How does an antibody hold a surface where hydrocarbon side chains lie among lysines, glutamates and exposed backbone? Covering the oily parts can favor binding, but any polar group stripped of water along the way needs a new partner. That is the problem at this site on a restriction endonuclease type II-like domain-containing protein.

The target sequence is: MRGKLKLTSLELKVKEILDSLGVKYIAQYPTRTGFIIDFAIIIGENKIAIEVDGEKWHSTKRQKKRDRFKDYQLKREGWKIIRIKEKDISSEYIKEKLENMSIVKLE

The starting antibody Fv is: VH: QVQLQESGPGLVEPSGTLSLTCAVSGGTISDGYLATWVRQTPGTGLEWIGEIVLDKYIFYNPSLKSRVTISVDKSKNQFSLKLSSVIAADTAAYYCARQSVASPSSMYWGQGTLVTVSS VL: DIQMTQSPSSLSASVGDRVSITCRASQNVFFFLNWYQQKPGKAPKLLINAGYTLGSGVPSRVSGSGSGTDFTLTISSLQSEDFATYYCQQLFYRPDTFGQGTKVEIK

Modelled complex:
Amino acid sequence: MRGKLKLTSLELKVKEILDSLGVKYIAQYPTRTGFIIDFAIIIGENKIAIEVDGEKWHSTKRQKKRDRFKDYQLKREGWKIIRIKEKDISSEYIKEKLENMSIVKLE
Amino acid sequence: QVQLQESGPGLVEPSGTLSLTCAVSGGTISDGYLATWVRQTPGTGLEWIGEIVLDKYIFYNPSLKSRVTISVDKSKNQFSLKLSSVIAADTAAYYCARQSVASPSSMYWGQGTLVTVSS
Amino acid sequence: DIQMTQSPSSLSASVGDRVSITCRASQNVFFFLNWYQQKPGKAPKLLINAGYTLGSGVPSRVSGSGSGTDFTLTISSLQSEDFATYYCQQLFYRPDTFGQGTKVEIK
């Protein structure tokens, strides 16, 4: 019953980083429109979606379309998206993305 | 308008269980609600106990994790705190609060209740 | 745990004064910091939500600034109802932690 809740190897790396940092997050967060966010951070009015791009042996036009549609829908629901590729997995990268969000005032 | 009220025994014996309920009235809990417990001990200031996000995702203060349970009863529009194996250092004013994750204007607090741990 | 250090511990001021209270985090907490006002015998009241959004019913003379480790709460023209104790709270790392408070007293 838990096969859909299993994290990929890359997602497990990100989870370990978030755990070691002590971040409050929700793994595999289901949105109202049916998308699953890999790691959701919900603090006050801030909704941050951390999406881990899996290993892509071949990135198809169809996969790229689905990713853009998901991003569009998440943004419409008020999510700010941090997308992490395999090469970018590190606590430093995650902190950098969060710092960039600190520059932009929320309404 | 939403109002919160803490209730429960004001005196608890050492090694007993502190049990509090926060009743929400004047409105219902909607999506994005944060339900939190905070205590204020004499001389130490404010301490976060834990919270429930969206009535489902629970986060506890690690220093209390082995002794604390926070839960929600949606049918009664209430959430609760249990702290087991209490000691004198658990004497504090206990507050419940709710905040809408989607709206910064949506934070409501109970009036607080003093709980004393004494034999 | 992230230590939150407020300065000053107390201050005396007159109606109409501009006051500033600082809060320093022992580690980068990005923009995830709340400010509260508390009067004797009352619950805290949210003044600034993480990301500098004013709490409900908070007058525009109250503002927050800063990010990372250094944060400032400013009251541009102190009013009689502003004499209280002020607390900061970081919300990013578990456990949430509060500053020790800053008492603002009438001169």

Residues are numbered sequentially along each chain, not by an antibody convention. All structures and binding effects here are computed estimates, and only experiments could confirm them. Each step makes a mutation in the template, the best design so far, and is compared with it.

What happens with light-chain T53M, at a CDR-L2 threonine that hydrogen bonds to the target's E45? The mutant scores below the template. Methionine rests against E45 without the hydrogen bond, and light-chain F30 loses target K95 while light-chain F92 gains target I43. A carboxylate is probably better served by a hydroxyl than by a nonpolar neighbor.

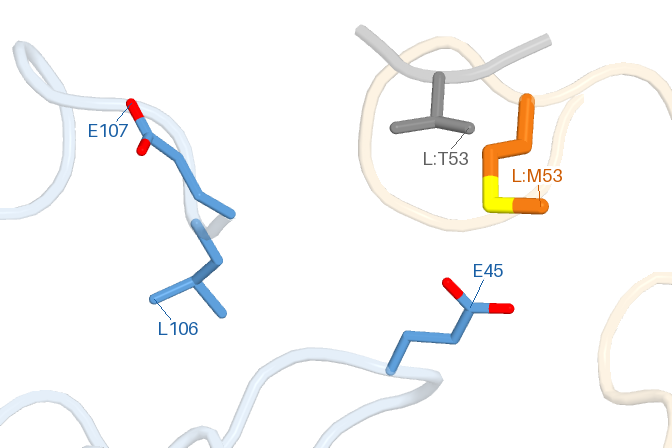
Light-chain T53M near target E45, L106 and E107, with the old side chain in gray, the new one in orange and target residues in blue. Dashes in these pictures mark polar contacts in a single prediction; the text follows the consensus of the predictions, so the two can differ.

What about light-chain N49E, where a framework asparagine only grazes target G44 and E45? Computed binding goes down. The glutamate lies against G44 and hydrogen bonds to the backbone of E45, but it also brings negative charge close to that residue's carboxylate. Repulsion likely outweighs the added bond.

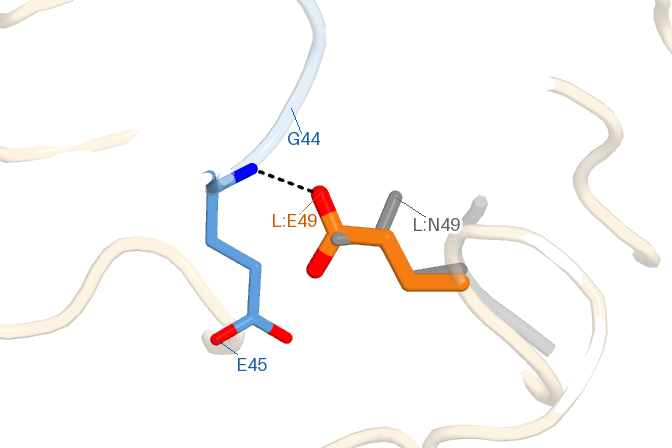
Light-chain N49E beside target G44 and E45.

Heavy-chain D31, in CDR-H1, has no lasting contact with the target, so what should we expect of D31Y? It comes out far behind in the prediction, and the antibody can no longer be placed reliably on the target. With no direct interaction to lose, the contacts leave this result unexplained.

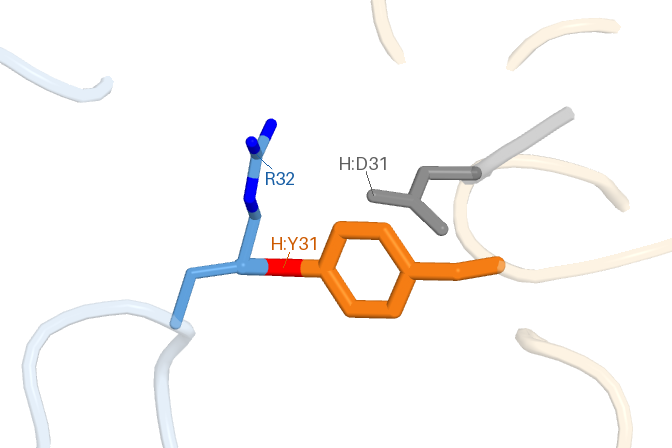
Heavy-chain D31Y, shown with target R32.

How does light-chain F92P fare, replacing a CDR-L3 ring that sits against target V23 and L98? It scores far below the template. Proline makes a backbone-to-backbone hydrogen bond with target K24, and light-chain F31 reaches target L106. However, the packing on V23 and L98 is gone, as are the contacts of heavy-chain W48 with K24 and light-chain F30 with target K95. The small ring probably cannot cover the hydrophobic patch.

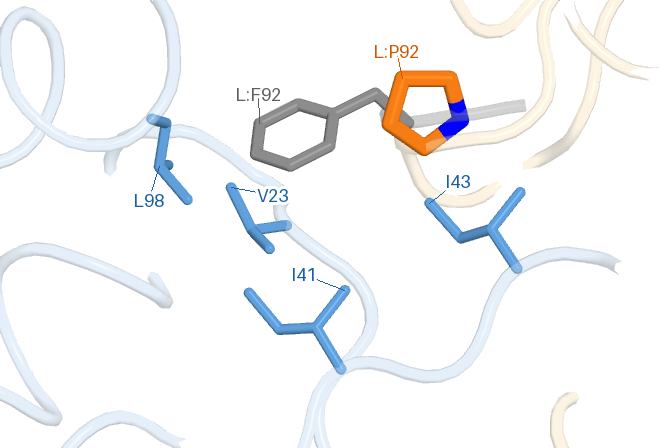
Light-chain F92P with target V23, I41, I43 and L98.

And heavy-chain Y57P, where a CDR-H2 tyrosine lies across target I26 and Y29? Computed binding drops sharply, and no dependable bound arrangement emerges. Proline lacks a broad aromatic face and restricts the backbone, so lost packing, an altered loop or both could be responsible.

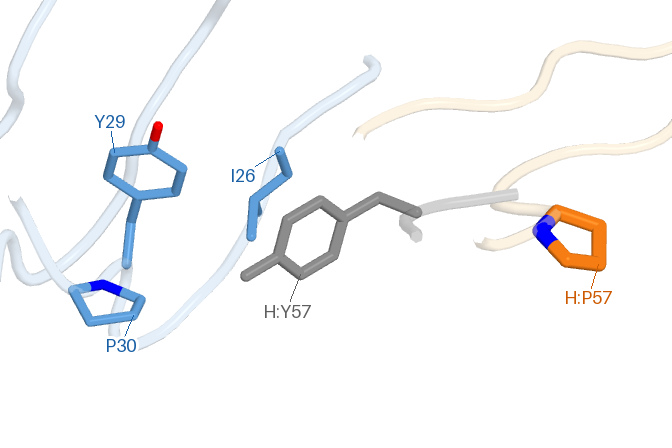
Heavy-chain Y57P laid onto the template's pose, near target I26, Y29 and P30.

What does light-chain F92Q do, putting an amide in place of the ring that meets target V23 and L98? This mutant falls far behind in the prediction, with its position on the target uncertain. Glutamine has more reach than proline but is polar. Since both fare badly, the likely requirement is a large nonpolar surface.

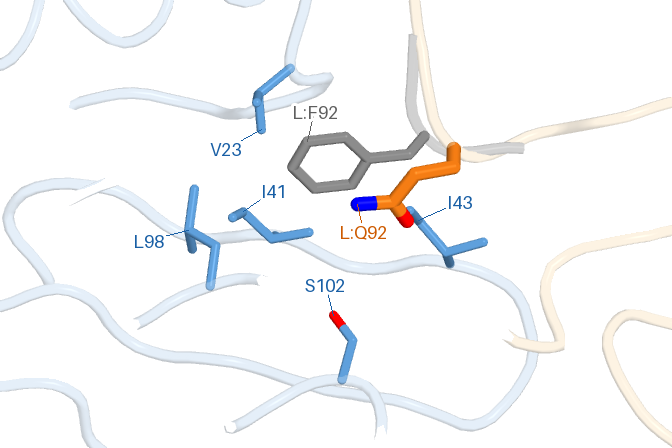
Light-chain F92Q among target V23, I41, I43, L98 and S102.

How much difference does a hydroxyl make in heavy-chain F59Y, at a CDR-H2 ring nestled against target K24 and Y25? The mutant scores far below the template and yields no trustworthy complex. There may be no room or partner for the added oxygen, though without a reliable structure that remains a guess.

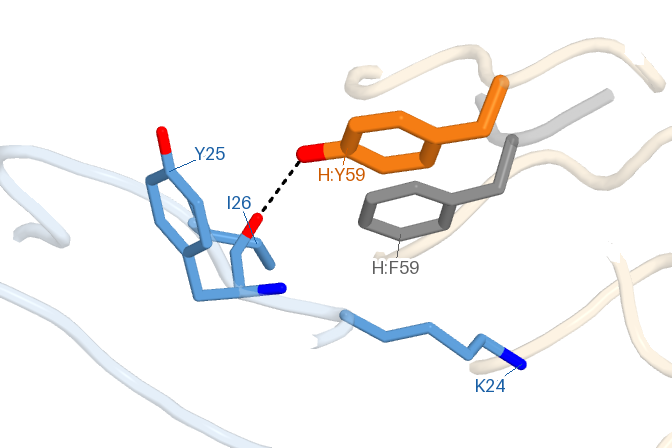
Heavy-chain F59Y beside target K24, Y25 and I26.

What follows from light-chain Y52R, at a CDR-L2 tyrosine that leans on target K105? Computed binding is essentially unchanged, and the template keeps its tyrosine. Arginine only brushes K105. The original contact seems to contribute little, and a flexible side chain may be able to keep its positive charge away from the lysine's.

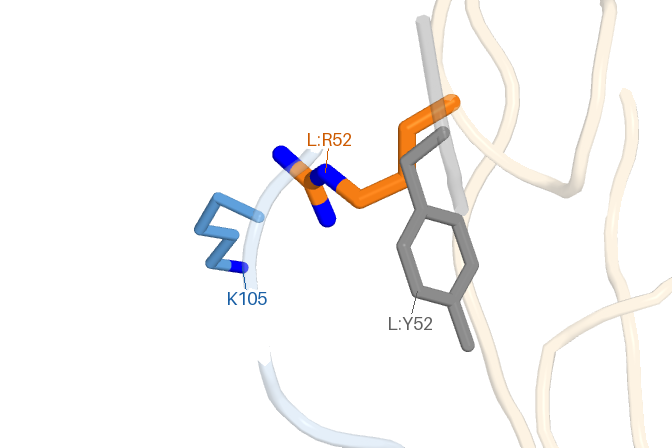
Light-chain Y52R next to target K105.

Heavy-chain Q99, in CDR-H3, hardly reaches target G44; where does Q99F land? It lands far behind in the prediction, without a credible binding arrangement. So faint a contact does not account for this. Glutamine sits at the base of the loop, where a rigid ring might disturb the antibody's own packing.

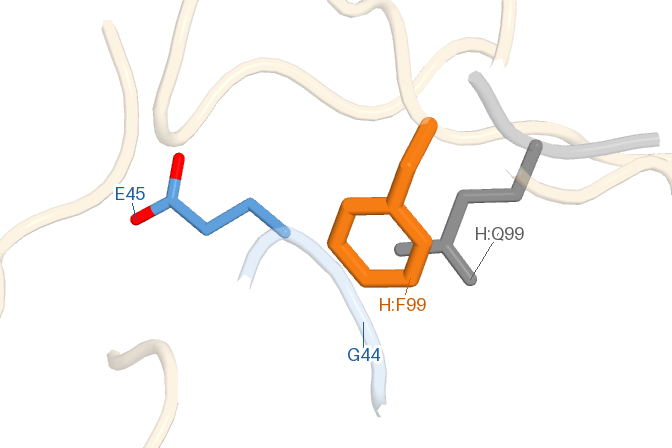
Heavy-chain Q99F near target G44 and E45.

What of light-chain G51M, which adds a side chain where a CDR-L2 glycine just skims target L106? Computed binding goes down. Methionine finds no consistent partner on the target, and although light-chain F92 gains target I43, light-chain F30 loses target K95 and light-chain F31 loses target N46. The added bulk may shift neighboring residues without supplying anything in return.

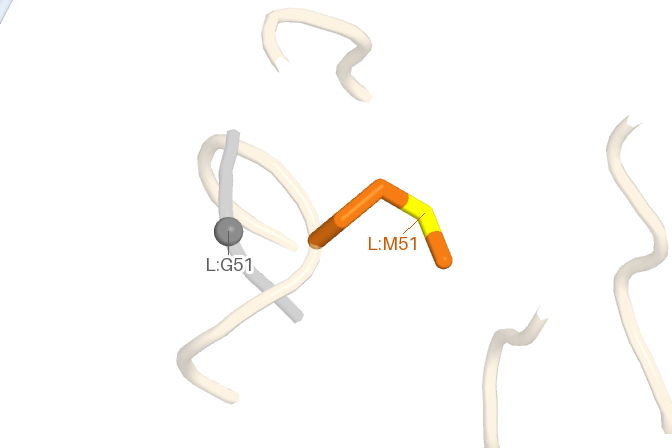
Light-chain G51M, with the template laid onto the mutant's pose and no target residue close enough to be drawn.

How does the interface respond to light-chain D96E, lengthening a CDR-L3 acid that forms a salt bridge with target K24? The mutant scores far below the template, even though the salt bridge survives. Heavy-chain Y33 and light-chain F92 gain hydrogen bonds to the target's backbone, and light-chain F31 reaches target K105. Meanwhile heavy-chain W48 loses K24 and light-chain F30 loses target K95. The extra methylene plausibly upsets the fit around K24, suggesting that reach matters as well as charge.

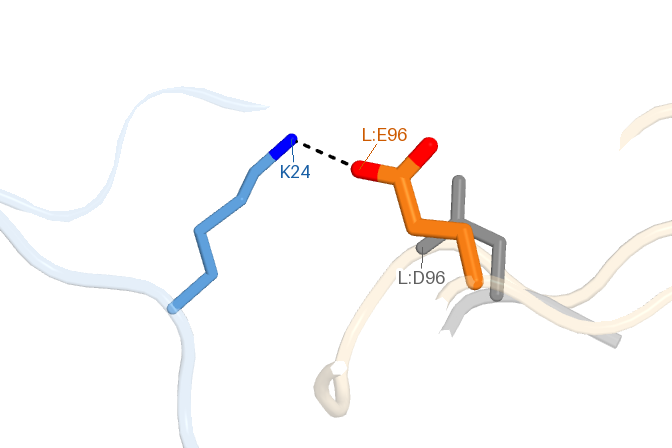
Light-chain D96E with target K24.

What happens with heavy-chain D31S, a small polar replacement for the aspartate that has no regular target partner? Computed binding falls steeply, and the placement of the antibody is again unreliable. Bulk alone cannot explain both serine and tyrosine. The aspartate may shape CDR-H1 or attract the target's nearby R32, but the contacts establish neither.

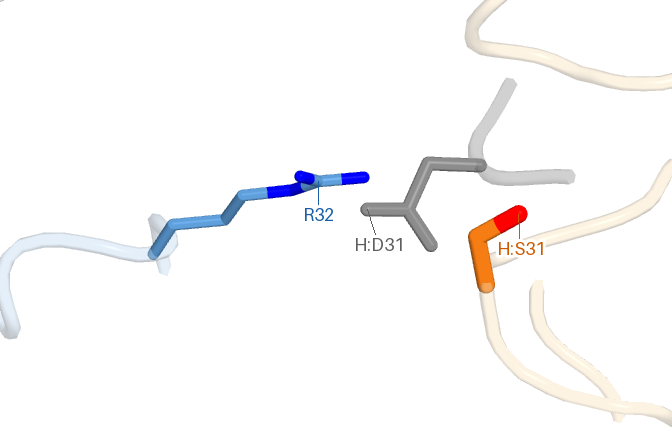
Heavy-chain D31S, shown with target R32.

What does a hydroxyl do in light-chain F30Y, where a CDR-L1 ring rests on K95, L98 and E99 of a target helix? The mutant comes out ahead in the prediction and becomes the template. Tyrosine keeps L98 and E99 and exchanges K95 for S102. Elsewhere, heavy-chain Y33 gains packing on target I42, light-chain F31 on target K105 and light-chain F92 on target I43, while light-chain N28 loses its hydrogen bond to E99. A ring with a polar tip may suit this partly polar helix face, though the benefit could also come from the wider resettling.

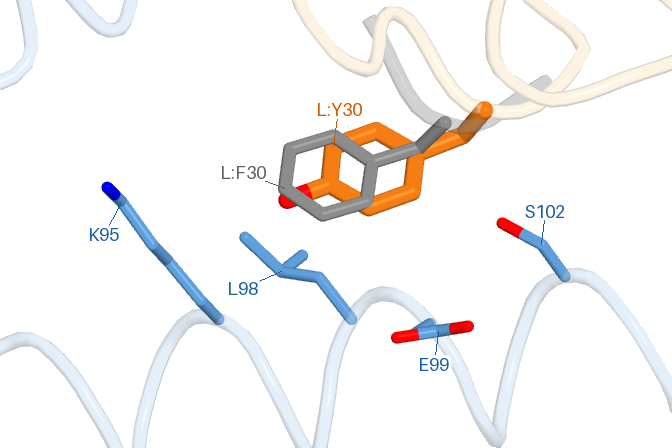
Light-chain F30Y against target K95, L98, E99 and S102.

On this template, what comes of light-chain D96P, at the aspartate paired with target K24? It scores far below the template, and no convincing complex forms in the prediction. Proline cannot make a salt bridge and may also bend CDR-L3. Taken with the glutamate result, this points to a need for a short acidic side chain.

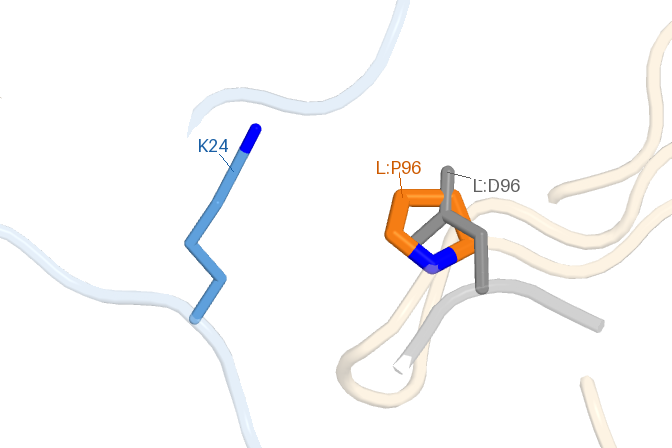
Light-chain D96P with target K24.

How about heavy-chain Y33L, where the template's CDR-H1 tyrosine lies along target I42, I43 and G44 and hydrogen bonds to their backbone? Computed binding goes up, and the mutation is kept. Leucine touches only G44, and light-chain F92 loses target I43. Fewer contacts do not readily explain a gain. Perhaps the tyrosine crowds this stretch, or its hydrogen bonds do not repay the cost of displacing water.

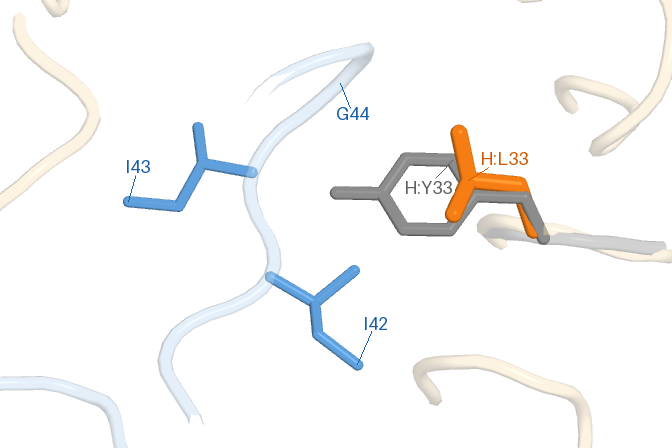
Heavy-chain Y33L beside target I42, I43 and G44.

The best design overall carries light-chain F30Y and heavy-chain Y33L. It scores above the starting antibody, and its interface is predicted with confidence.

Its sequence is: VH: QVQLQESGPGLVEPSGTLSLTCAVSGGTISDGLLATWVRQTPGTGLEWIGEIVLDKYIFYNPSLKSRVTISVDKSKNQFSLKLSSVIAADTAAYYCARQSVASPSSMYWGQGTLVTVSS VL: DIQMTQSPSSLSASVGDRVSITCRASQNVYFFLNWYQQKPGKAPKLLINAGYTLGSGVPSRVSGSGSGTDFTLTISSLQSEDFATYYCQQLFYRPDTFGQGTKVEIK

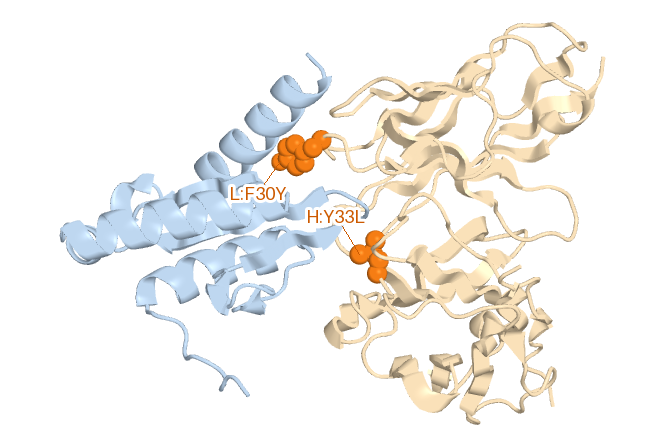
The whole final complex, with the target in pale blue, the binder in pale orange and the side chains that differ from the start as orange spheres.

What, then, does this target want? The predictions favor a close fit around its K24, with light-chain D96 and heavy-chain E51 supplying negative charge and heavy-chain W48 and F59 packing alongside. Light-chain L91 and R94 add backbone hydrogen bonds to target K24 and G22, respectively. Aromatic rings cover the hydrophobic surface: light-chain F92 on target V23, I41 and L98, heavy-chain Y57 on target I26 and Y29, and the untested light-chain F32 and Y93 nearby. Tyrosine is preferred at light-chain 30 but phenylalanine at heavy-chain 59. Along the target's G44 and E45, the predictions favor leucine over tyrosine at heavy-chain 33 and a hydrogen-bonding threonine at light-chain 53.

They argue against an acid beside target E45, a longer or uncharged replacement for light-chain D96, and giving up the rings at light-chain 92 and heavy-chain 57. Light-chain 52 tolerates arginine, but heavy-chain D31 and Q99 and light-chain G51 are best retained on this evidence, however little they touch the target.